On the target, a PilT protein domain protein from Sulfuricaulis sp., the binder covered a surface built mostly from helices, with a few loop residues joining in. Leucines, isoleucine and phenylalanine gave this surface an oily patch, and histidine, aspartate, glutamate and glutamine supplied charge and polarity around it. The binder was an 89-residue minibinder with three helices. No binding was measured for this work: the structures and the outcomes alike are computed predictions.

Target sequence: MRIFLDTNVLASGLMGHGLCHDLLDRILIEHTVLLGAPVYEELHRILTSKFRVPAELWHQLESGLRAFEHAPSVATPLDVPIPDPDDIPILACAVAAKADVFVTGDKALLDLCKVEDMPILSPRQLWQKLSGLGGG

Starting binder sequence: MKKKKREEKLESYFKIIIFQMLASVKKIEKGEDEEKVFEEFKKNADKIFEEFKEAFFDDDEEDEYEYYKEEGLYEIKDFAKRYLKKRRR

Predicted starting complex, target first:
């Protein structure tokens, strides 16, 4: 499965505990993580400002992330009705990368349900989908 | 408090090392030399552990640092085993 994580979900998976952390581990082991250029600037800001990550550690993380699959350098703009237009570049990256799913905790994005053929799921919804109903 | 902060930060540092490991796997899959990639990974991982030591441990806490480093290396090895198991089909 080709999974594009919203920057806040990715940051929470990297730096936090709980569902996003466990979800990120599972995705890294079993699936394909997709990245895009807008994610790097926002992730850098979150990690350095909120988590006080040293510059050397950020450079190590960035160099590692560069080896993963990325959206094309130029993404076609999306025309979607969302309250925050700053979310459009990230969604456009996910669509251009041909993600099977976009993962976010943002209610406004979740209310879209999907963009083109790409579902938008919460971390919990994706966890449940990956775990299946076969546990029963 | 200091112990809880170290554990939370340690997990973040480990995750970054895991990303470096996965990047190394991807470089090898693309045809880069395995010995060179492994040496680069080891060097990068050592830098990350040194940053963790410098940020969170005093000079007289070497035994405590080594404990956390050993736990981290175990977690990274366990992740690698799970990764390789799932990728073999």
């Amino acid at each position: 499965m080709r999974i594009f994580l919203d920057t806040n979900v990715l940051a929470s998976g990297l730096m936090g505990h709980g569902l996003c952390h466990d979800l990120l581990d599972r995705i890294l082991i079993e699936h394909t993580v997709l990245l895009g250029a807008p994610v790097y600037e926002e992730l850098h800001r979150i990690l350095t400002s909120k988590f006080r990550v040293p510059a050397e550690l950020w450079h190590q993380l960035e160099s590692g992330l560069r080896a993963f699959e990325h959206a094309p350098s130029v993404a076609t703009p999306l025309d979607v009705p969302i309250p925050d237009p700053d979310d459009i570049p990230i969604l456009a990256c996910a669509v251009a990368a041909k993600a099977d799913v976009f993962v976010t905790g943002d209610k406004a994005l979740l209310d879209l349900c999907k963009v083109e053929d790409m579902p938008i799921l919460s971390p919990r919804q994706l966890w449940q989908k990956l775990s299946g109903l076969g546990g029963g | 408090m200091k112990k809880k902060k170290r554990e939370e930060k340690l997990e973040s540092y480990f995750k970054i090392i895991i990303f470096q490991m996965l990047a190394s796997v991807k470089k090898i899959e693309k045809g880069e030399d395995e010995e060179k990639v492994f040496e680069e990974f080891k060097k990068n991982a050592d830098k990350i552990f040194e940053e963790f030591k410098e940020a969170f441990f005093d000079d007289d806490e070497e035994d405590e640092y080594e404990y956390y480093k050993e736990e981290g290396l175990y977690e990274i090895k366990d992740f690698a085993k799970r990764y390789l198991k799932k990728r073999r089909r």

Helix 1 of the starting binder supplied most of the modelled contacts. Its Phe19 lay among target Leu14, Leu24, Leu28, Leu61, Leu65 and Phe68, while its Lys15 paired with target Asp25. Helix 2 lay near target Glu56, Leu57 and Gln60, and helix 3 met target Asp25, Leu28, Ile29 and Glu30. This design was the first baseline; each variant below was compared with the baseline of its moment.

The first variant combined Lys9→Ala, Lys15→Tyr and Phe79→Glu, and was less likely to bind, by the model. In the baseline, Lys9 hydrogen-bonded to the backbone of target Phe51, Lys15 formed a salt bridge with target Asp25, and Phe79 on helix 3 packed against target Asp25, Leu28 and Ile29. The model settled on no reliable pose for the variant, so its new contacts could not be read. Losing a positive charge and adding a negative one near Asp25 probably hurt, though the three swaps were not separated. The baseline stood.

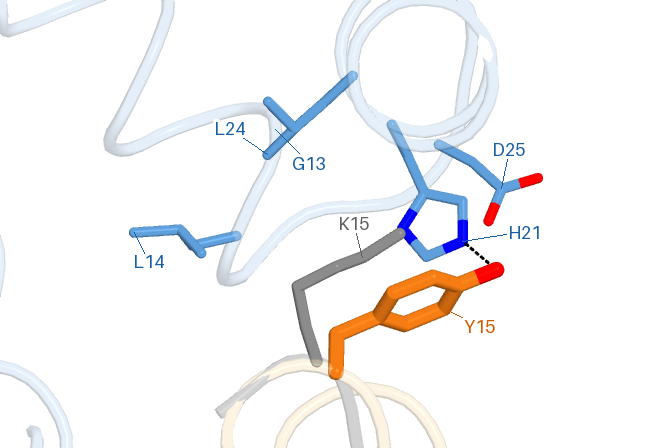
Lys15→Tyr on the binder, with the old side chain in gray, the new one in orange and target residues Gly13, Leu14, His21, Leu24 and Asp25 in blue. These views use one predicted model apiece and draw its polar contacts as dashes; a bond that most other predictions lack is treated as absent in the text.

The next variant held a single swap, Arg82→Lys, and its predicted binding was essentially unchanged. Arg82, on helix 3, packed against target Ile29, and Lys82 did the same. Both side chains are long and positively charged, which may be why the exchange mattered so little. Lys82 was not carried forward.

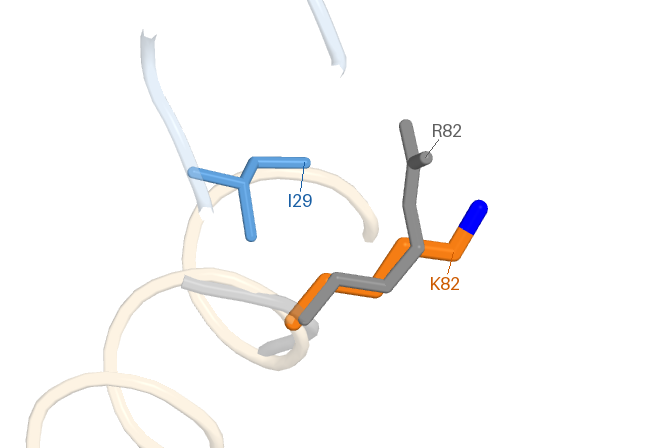
Arg82→Lys on helix 3 of the binder, beside target Ile29.

Tyr13→Leu, Gln20→Met, Phe79→Leu and Lys86→Arg were then made together, and the variant was far inferior by the score. Before the swaps, Tyr13 packed on target Leu57, Gln20 hydrogen-bonded to target Gln60 and Ser63, Phe79 rested on the Leu28 and Ile29 patch, and Lys86 lay against target Ile29 and Glu30. No trustworthy pose emerged afterwards. Methionine cannot replace the side-chain hydrogen bonds of Gln20, a likely part of the loss, but no single swap can be blamed. The baseline was kept.

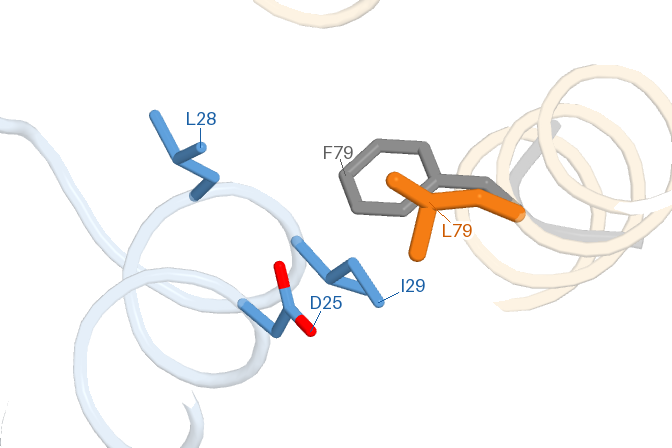
Phe79→Leu on helix 3 of the binder, with target residues Asp25, Leu28 and Ile29.

With Ile16→Phe, Leu22→Ala and Glu51→Lys, predicted binding was reduced. Ile16 had packed on target Leu57, Gln60 and Leu61; Phe16 turned to target Met15, Val53 and Leu57 instead. Ala22 kept Leu22's contact with target Leu28 but not the one with Phe68, and Lys51 made only faint contact with target Glu56. Elsewhere, Gln20 lost its side-chain hydrogen bonds to Gln60 and Ser63. The larger Phe16 and smaller Ala22 may both have disturbed the helix 1 packing, and the trio was dropped without showing which swap mattered most.

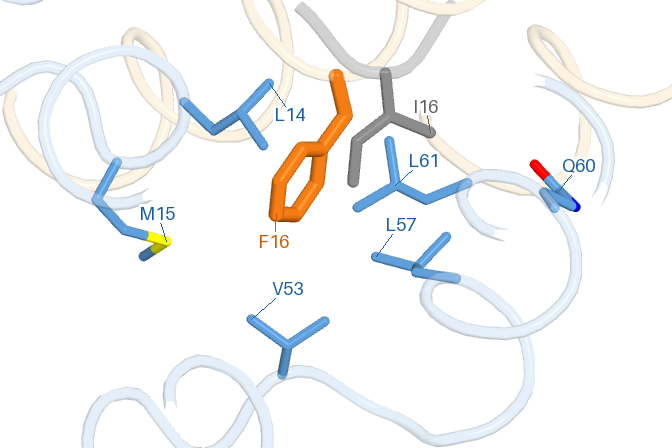
Ile16→Phe on helix 1 of the binder, with target residues Leu14, Met15, Val53, Leu57, Gln60 and Leu61.

Leu22→Arg was made alone, and this variant was much less likely to bind, by the model. Leu22 packed on target Leu28 and Phe68, both oily residues. With arginine there, the model found no dependable pose. Because nothing else changed, the loss belongs to this swap, and the likeliest reason is a charged side chain placed where the target offered a hydrophobic surface. Leu22 stayed.

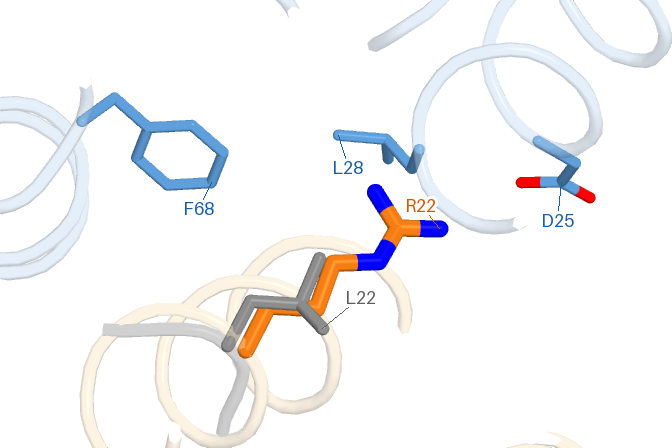
Leu22→Arg on the binder, laid onto the earlier design's pose, with target residues Asp25, Leu28 and Phe68.

Lys15→Arg, Lys47→His, Ile48→Met and Lys86→Arg came next, as a group that was inferior by the score. Arg15 kept the salt bridge with target Asp25 and gained a hydrogen bond to the backbone of Gly13, while Arg86 formed a salt bridge with target Glu30. His47 touched target Glu56 and Gln60 as lightly as Lys47 had, and Met48 kept Ile48's contacts with Leu57 and Gln60. Yet Phe19 lost its contact with target Leu24, and Gln20 its side-chain bonds to Gln60 and Ser63. Those losses may have outweighed the new polar contacts. The baseline did not change.

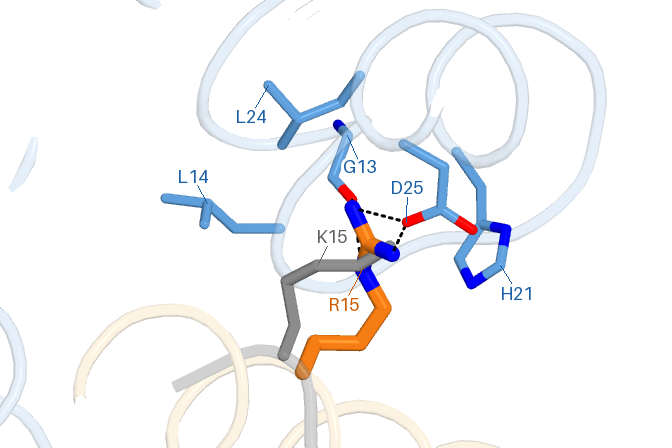
Lys15→Arg, in the variant that also held Lys47→His, with target residues Gly13, Leu14, His21, Leu24 and Asp25.

A variant with Lys15→Arg, Phe79→Trp and Arg82→Phe also had reduced predicted binding. Arg15 kept its salt bridge with target Asp25 and added hydrogen bonds to the backbone of Gly13 and His21. Phe82 still packed on target Ile29, but Trp79 touched only Ile29, having given up Asp25 and Leu28. Tryptophan may simply have been too large for the place Phe79 filled, although the swaps were not tested apart. None was retained.

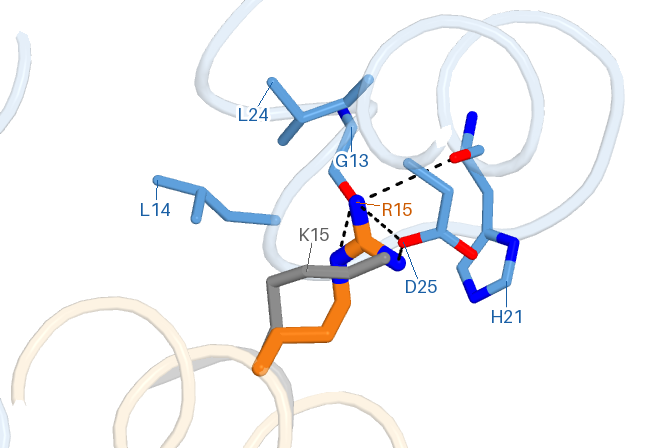
Lys15→Arg, in the variant that also held Phe79→Trp, with target residues Gly13, Leu14, His21, Leu24 and Asp25.

Phe79→Tyr, tested alone, was less likely to bind, by the model. Tyr79 gained a hydrogen bond to the backbone of target Asp25 and still packed on Asp25 and Ile29, but its contact with Leu28 was gone. On helix 1, Ile16 lost Gln60 and Phe19 lost Leu24. The added hydroxyl probably suited this oily spot less well than plain phenylalanine, even with a new hydrogen bond. Phe79 remained.

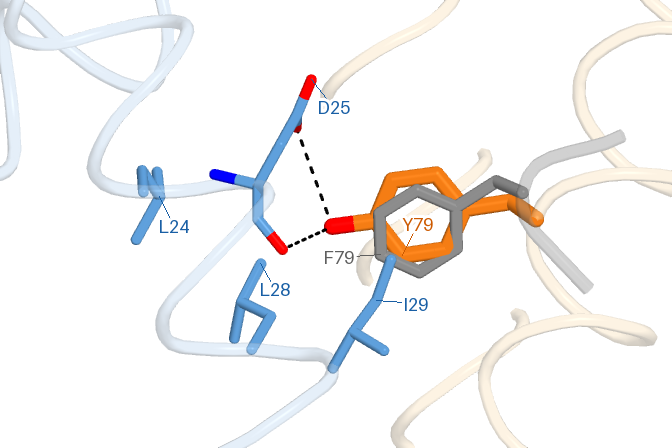
Phe79→Tyr on helix 3 of the binder, with target residues Leu24, Asp25, Leu28 and Ile29.

The variant with Glu51→Ile alone was superior by the score. Position 51 lies on helix 2, and both the old and the new side chain packed on target Glu56. What differed was charge: Glu51 had set one negative group beside another, and isoleucine probably removed that repulsion. Ile51 was carried into the new baseline.

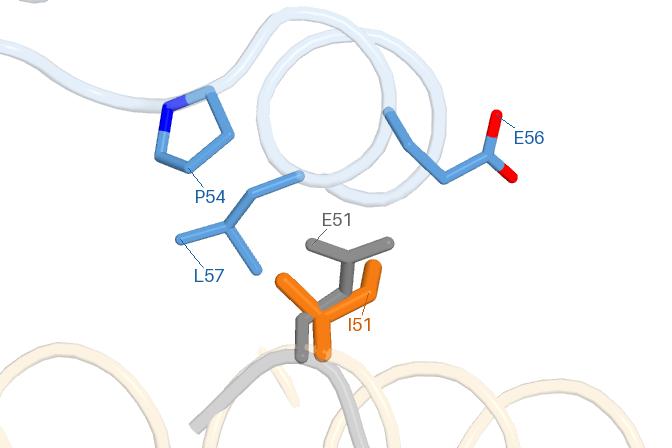
Glu51→Ile on helix 2 of the binder, with target residues Pro54, Glu56 and Leu57.

Arg82→Lys was repeated on this baseline, and predicted binding was again about unchanged. This time Lys82 made only marginal contact with target Ile29, where Arg82 had packed on it. The contact seems to have contributed little to the prediction. Arg82 was kept.

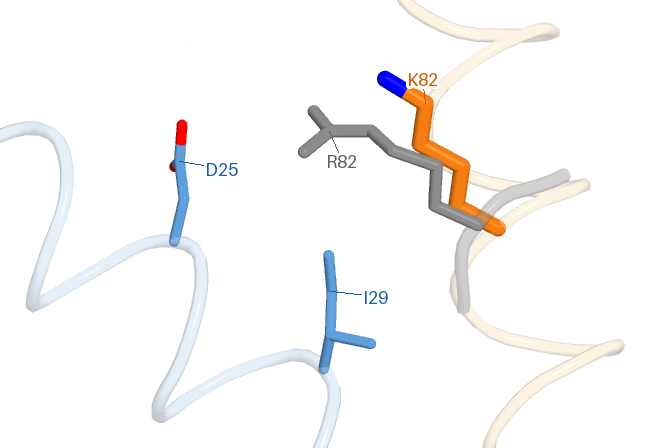
Arg82→Lys on helix 3 of the Ile51 baseline, with target residues Asp25 and Ile29.

Asn44→Tyr, again a lone swap, left the variant far less likely to bind, by the model. Asn44, on helix 2, had packed on target Gln60. Tyr44 packed on both Leu57 and Gln60 and hydrogen-bonded to the backbone of Leu57, but the whole binder shifted. Lys9 lost its hydrogen bond to the backbone of Phe51, and Glu11 lost its contacts with His17. The larger side chain probably did not fit the original arrangement, so its local gains came at a wider cost. Asn44 stayed.

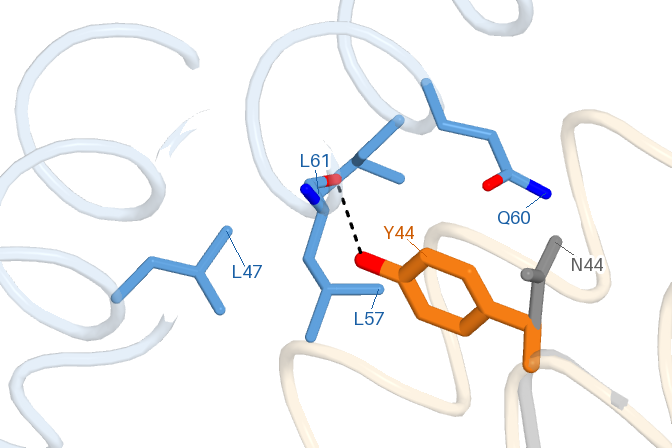
Asn44→Tyr on helix 2, with the old binder laid onto the new pose and target residues Leu47, Leu57, Gln60 and Leu61.

Phe19→Tyr, Leu22→Asn, Ile51→Leu and Phe79→Glu formed a variant that was far inferior by the score. In the baseline, Phe19 sat among six oily target residues, Leu22 packed on two of them, and Phe79 covered Leu28 and Ile29. The model offered no pose firm enough to interpret. Three of the swaps put polar or charged groups into hydrophobic contacts, which plausibly explains much of the loss, though not how it was shared. All four were discarded.

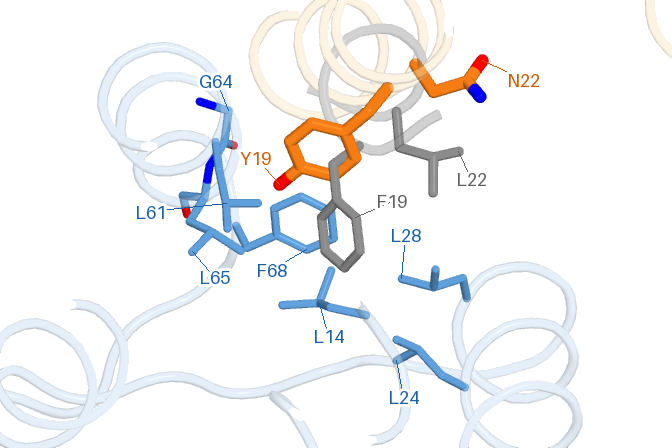
Phe19→Tyr and Leu22→Asn, laid onto the earlier design's pose, with target residues Leu14, Leu24, Leu28, Leu61, Gly64, Leu65 and Phe68.

When Phe19→Lys, Lys26→Tyr and Lys47→Arg were combined, predicted binding was greatly reduced. Lys26 had packed on target Ala67 and Phe68, and Lys47 had made slight contact with Glu56 and Gln60. Here too the modelled complex was too uncertain to show replacements. A charged lysine in Phe19's oily surroundings is the most evident mismatch, but the other two swaps were not ruled out. The baseline held.

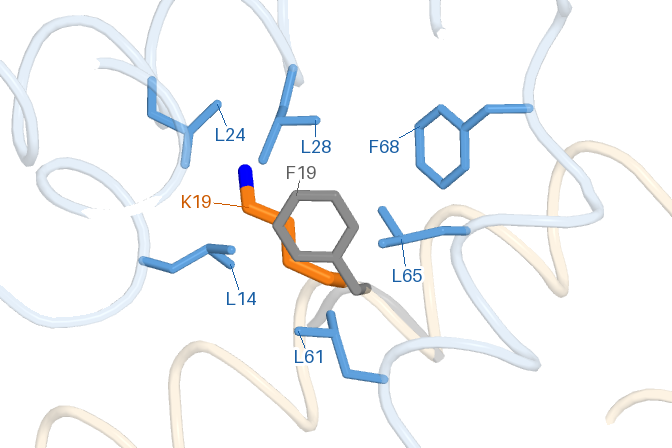
Phe19→Lys, laid onto the earlier design's pose, with target residues Leu14, Leu24, Leu28, Leu61, Leu65 and Phe68.

Glu8→Leu, Lys15→Arg, Phe79→Leu and Arg82→Tyr together gave a variant much less likely to bind, by the model. Leu8 found new packing on target Val53 and Pro54, but Arg15 lost the salt bridge with Asp25, and neither Leu79 nor Tyr82 held a lasting contact. Lys9, Glu11 and Ser12 also lost contacts. Leucine's smaller, non-aromatic side chain may have been a poor stand-in for Phe79, but the swaps were not separated. None was adopted.

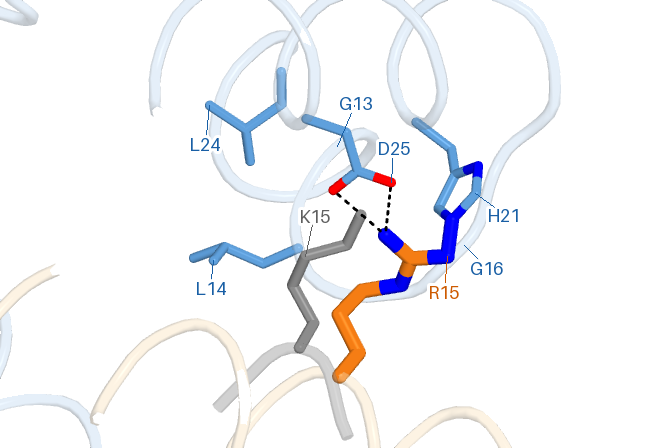
Lys15→Arg, in the variant that also held Glu8→Leu, with target residues Gly13, Leu14, Gly16, His21, Leu24 and Asp25.

Glu8→Arg, Glu11→Arg, Lys42→Ala and Ala55→Glu made up a variant that was inferior by the score. Glu11 had hydrogen-bonded to target His17; Arg11 only grazed His21. Arg8 touched His17 as faintly as Glu8 had, Glu55 barely reached target Pro54, and position 42 had no steady contact either way. Replacing two acids with bases near His17 probably cost a favorable polar contact. The baseline was unaltered.

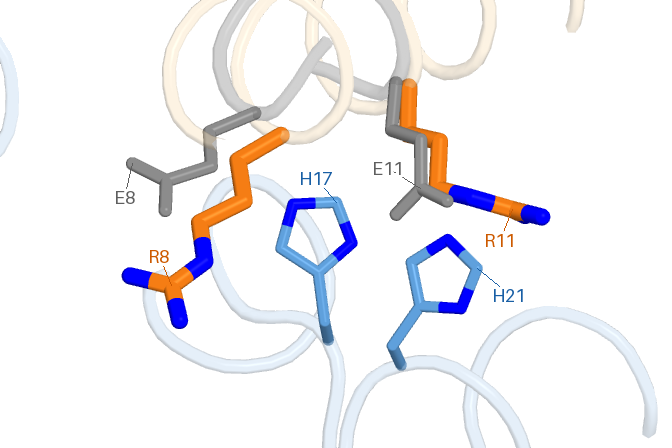
Glu8→Arg and Glu11→Arg on helix 1 of the binder, with target residues His17 and His21.

For Lys47→His, Glu50→Gln and Glu54→Arg, all on helix 2, predicted binding was improved. His47 hydrogen-bonded to target Glu56 and Gln60, which Lys47 had hardly met. Arg54 formed a salt bridge with Glu56, where Glu54 had made no steady contact; Gln50, like Glu50, made none. Lys9's bond to the backbone of Phe51 was lost. Placing positive charge near Glu56 probably helped, but the credit belongs to the group. All three swaps joined the baseline.

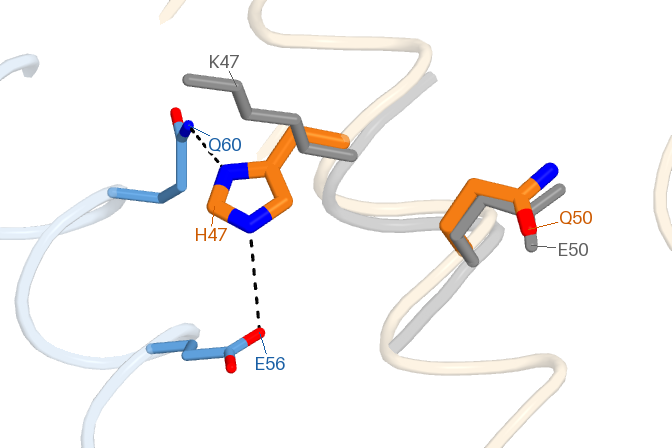
Lys47→His and Glu50→Gln on helix 2 of the binder, with target residues Glu56 and Gln60.

Glu8→Asp, Ile16→Val, Glu39→Ala and Ala55→Glu were added next, and the variant was more likely to bind, by the model. Asp8 hydrogen-bonded to and packed on target His17, where Glu8 had no steady contact. Val16 kept all of Ile16's contacts with Leu57, Gln60 and Leu61. Glu55 packed on Pro54, and position 39 stayed clear of the target. The new polar contact with His17 may have contributed, though no swap was isolated. All four were carried forward.

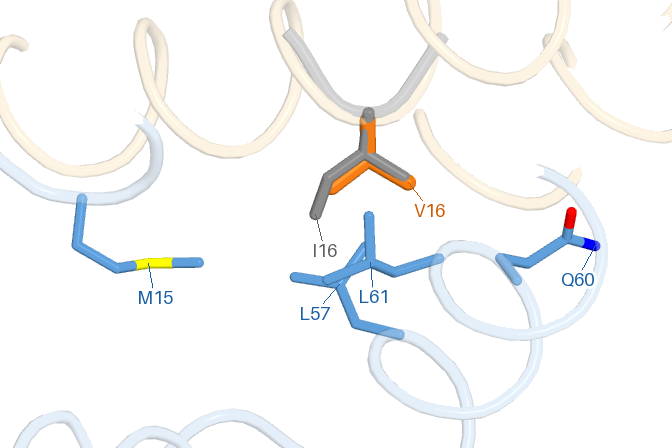
Ile16→Val on helix 1 of the binder, with target residues Met15, Leu57, Gln60 and Leu61.

Gln20→Asp, Phe79→Asn and Tyr83→Trp were tried together, and this variant was far inferior by the score. Asp20 still hydrogen-bonded to target Gln60 and reached the backbone of Gly64, but lost Ser63. Asn79 and Trp83 kept no steady contact, although Phe79 and Tyr83 had both packed on Ile29. The pose moved, and Lys15 lost its salt bridge with Asp25. Small, polar Asn79 was probably a poor match for the oily patch, but the swaps acted together. The baseline remained.

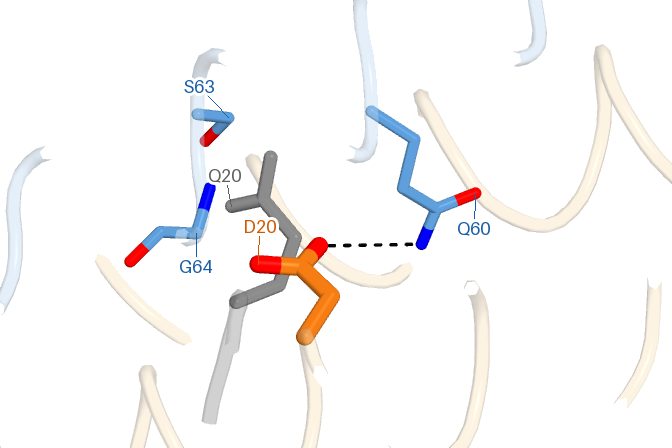
Gln20→Asp on helix 1 of the binder, with target residues Gln60, Ser63 and Gly64.

Leu22→Ala, Val37→Ala, Asp46→Asn and Lys86→Ala gave a variant with reduced predicted binding. Ala22 kept target Leu28 but lost Phe68, and Ala86 barely met Ile29 and no longer reached Glu30. Positions 37 and 46 had no steady contact before or after. Glu11 and Ser12 gained hydrogen bonds, without rescuing the prediction. The shorter side chains at 22 and 86 probably left too little contact, and the four swaps were set aside.

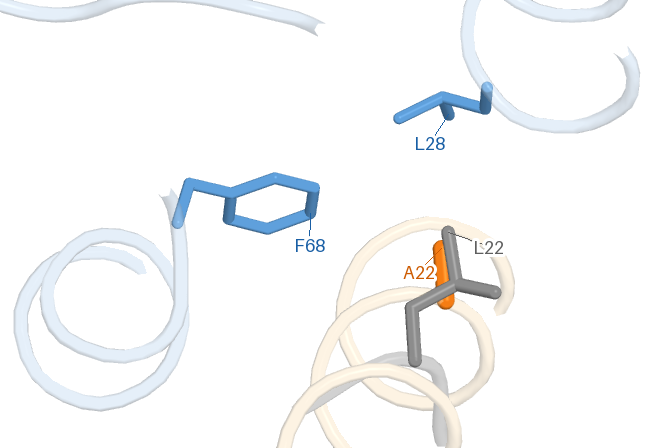
Leu22→Ala on helix 1 of the binder, with target residues Leu28 and Phe68.

The overall best was therefore the baseline carrying Glu8→Asp, Ile16→Val, Glu39→Ala, Lys47→His, Glu50→Gln, Glu51→Ile, Glu54→Arg and Ala55→Glu. It was far superior to the starting design by the score, with a confidently predicted interface.

Final binder sequence: MKKKKREDKLESYFKVIIFQMLASVKKIEKGEDEEKVFAEFKKNADHIFQIFKREFFDDDEEDEYEYYKEEGLYEIKDFAKRYLKKRRR

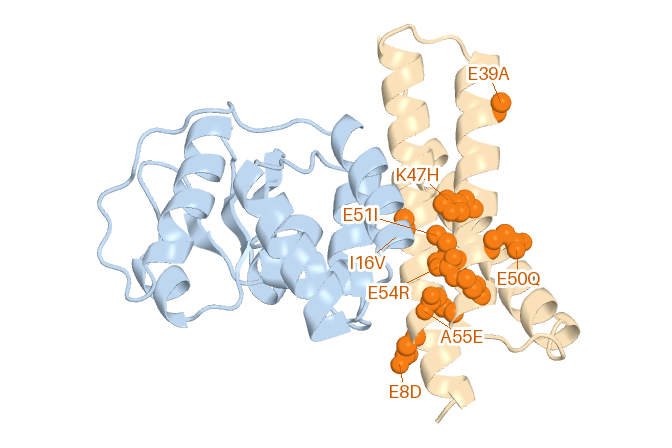
The whole final complex, with the target in pale blue, the binder in pale orange and the side chains that differ from the start as orange spheres.

Overall, the predictions favored a binder whose first helix fills the target's oily patch. Leu22 had the clearest support: arginine alone was strongly unfavorable there, and alanine or asparagine appeared only in losing groups. Phe19 looked equally suited to its leucine-rich surroundings, though its tyrosine and lysine replacements were never tested alone. At position 79, phenylalanine was favored over tyrosine by a direct test, and the groups containing glutamate, leucine, tryptophan or asparagine there all lost. At position 16, valine was accepted within a winning group, while the larger phenylalanine appeared in a losing one.

Around that patch, the predictions favored matched charge and polarity. Lys15 faced target Asp25; arginine could form the same salt bridge, but every group containing it lost, so it showed no advantage. Near target His17, an acid at positions 8 and 11 appeared preferable to arginine, with Asp8 part of a winning group. Near target Glu56, uncharged Ile51 was better than glutamate in a direct test, and His47 and Arg54 improved the prediction together with Gln50. Histidine at 47 had also appeared in a losing group, so its own value stayed uncertain. Gln20 was best left in place on present evidence, and Asn44 should not become tyrosine. Position 82 tolerated either arginine or lysine. The main things to avoid were charge in the oily patch, bulk that shifts the pose, and acids set against Glu56.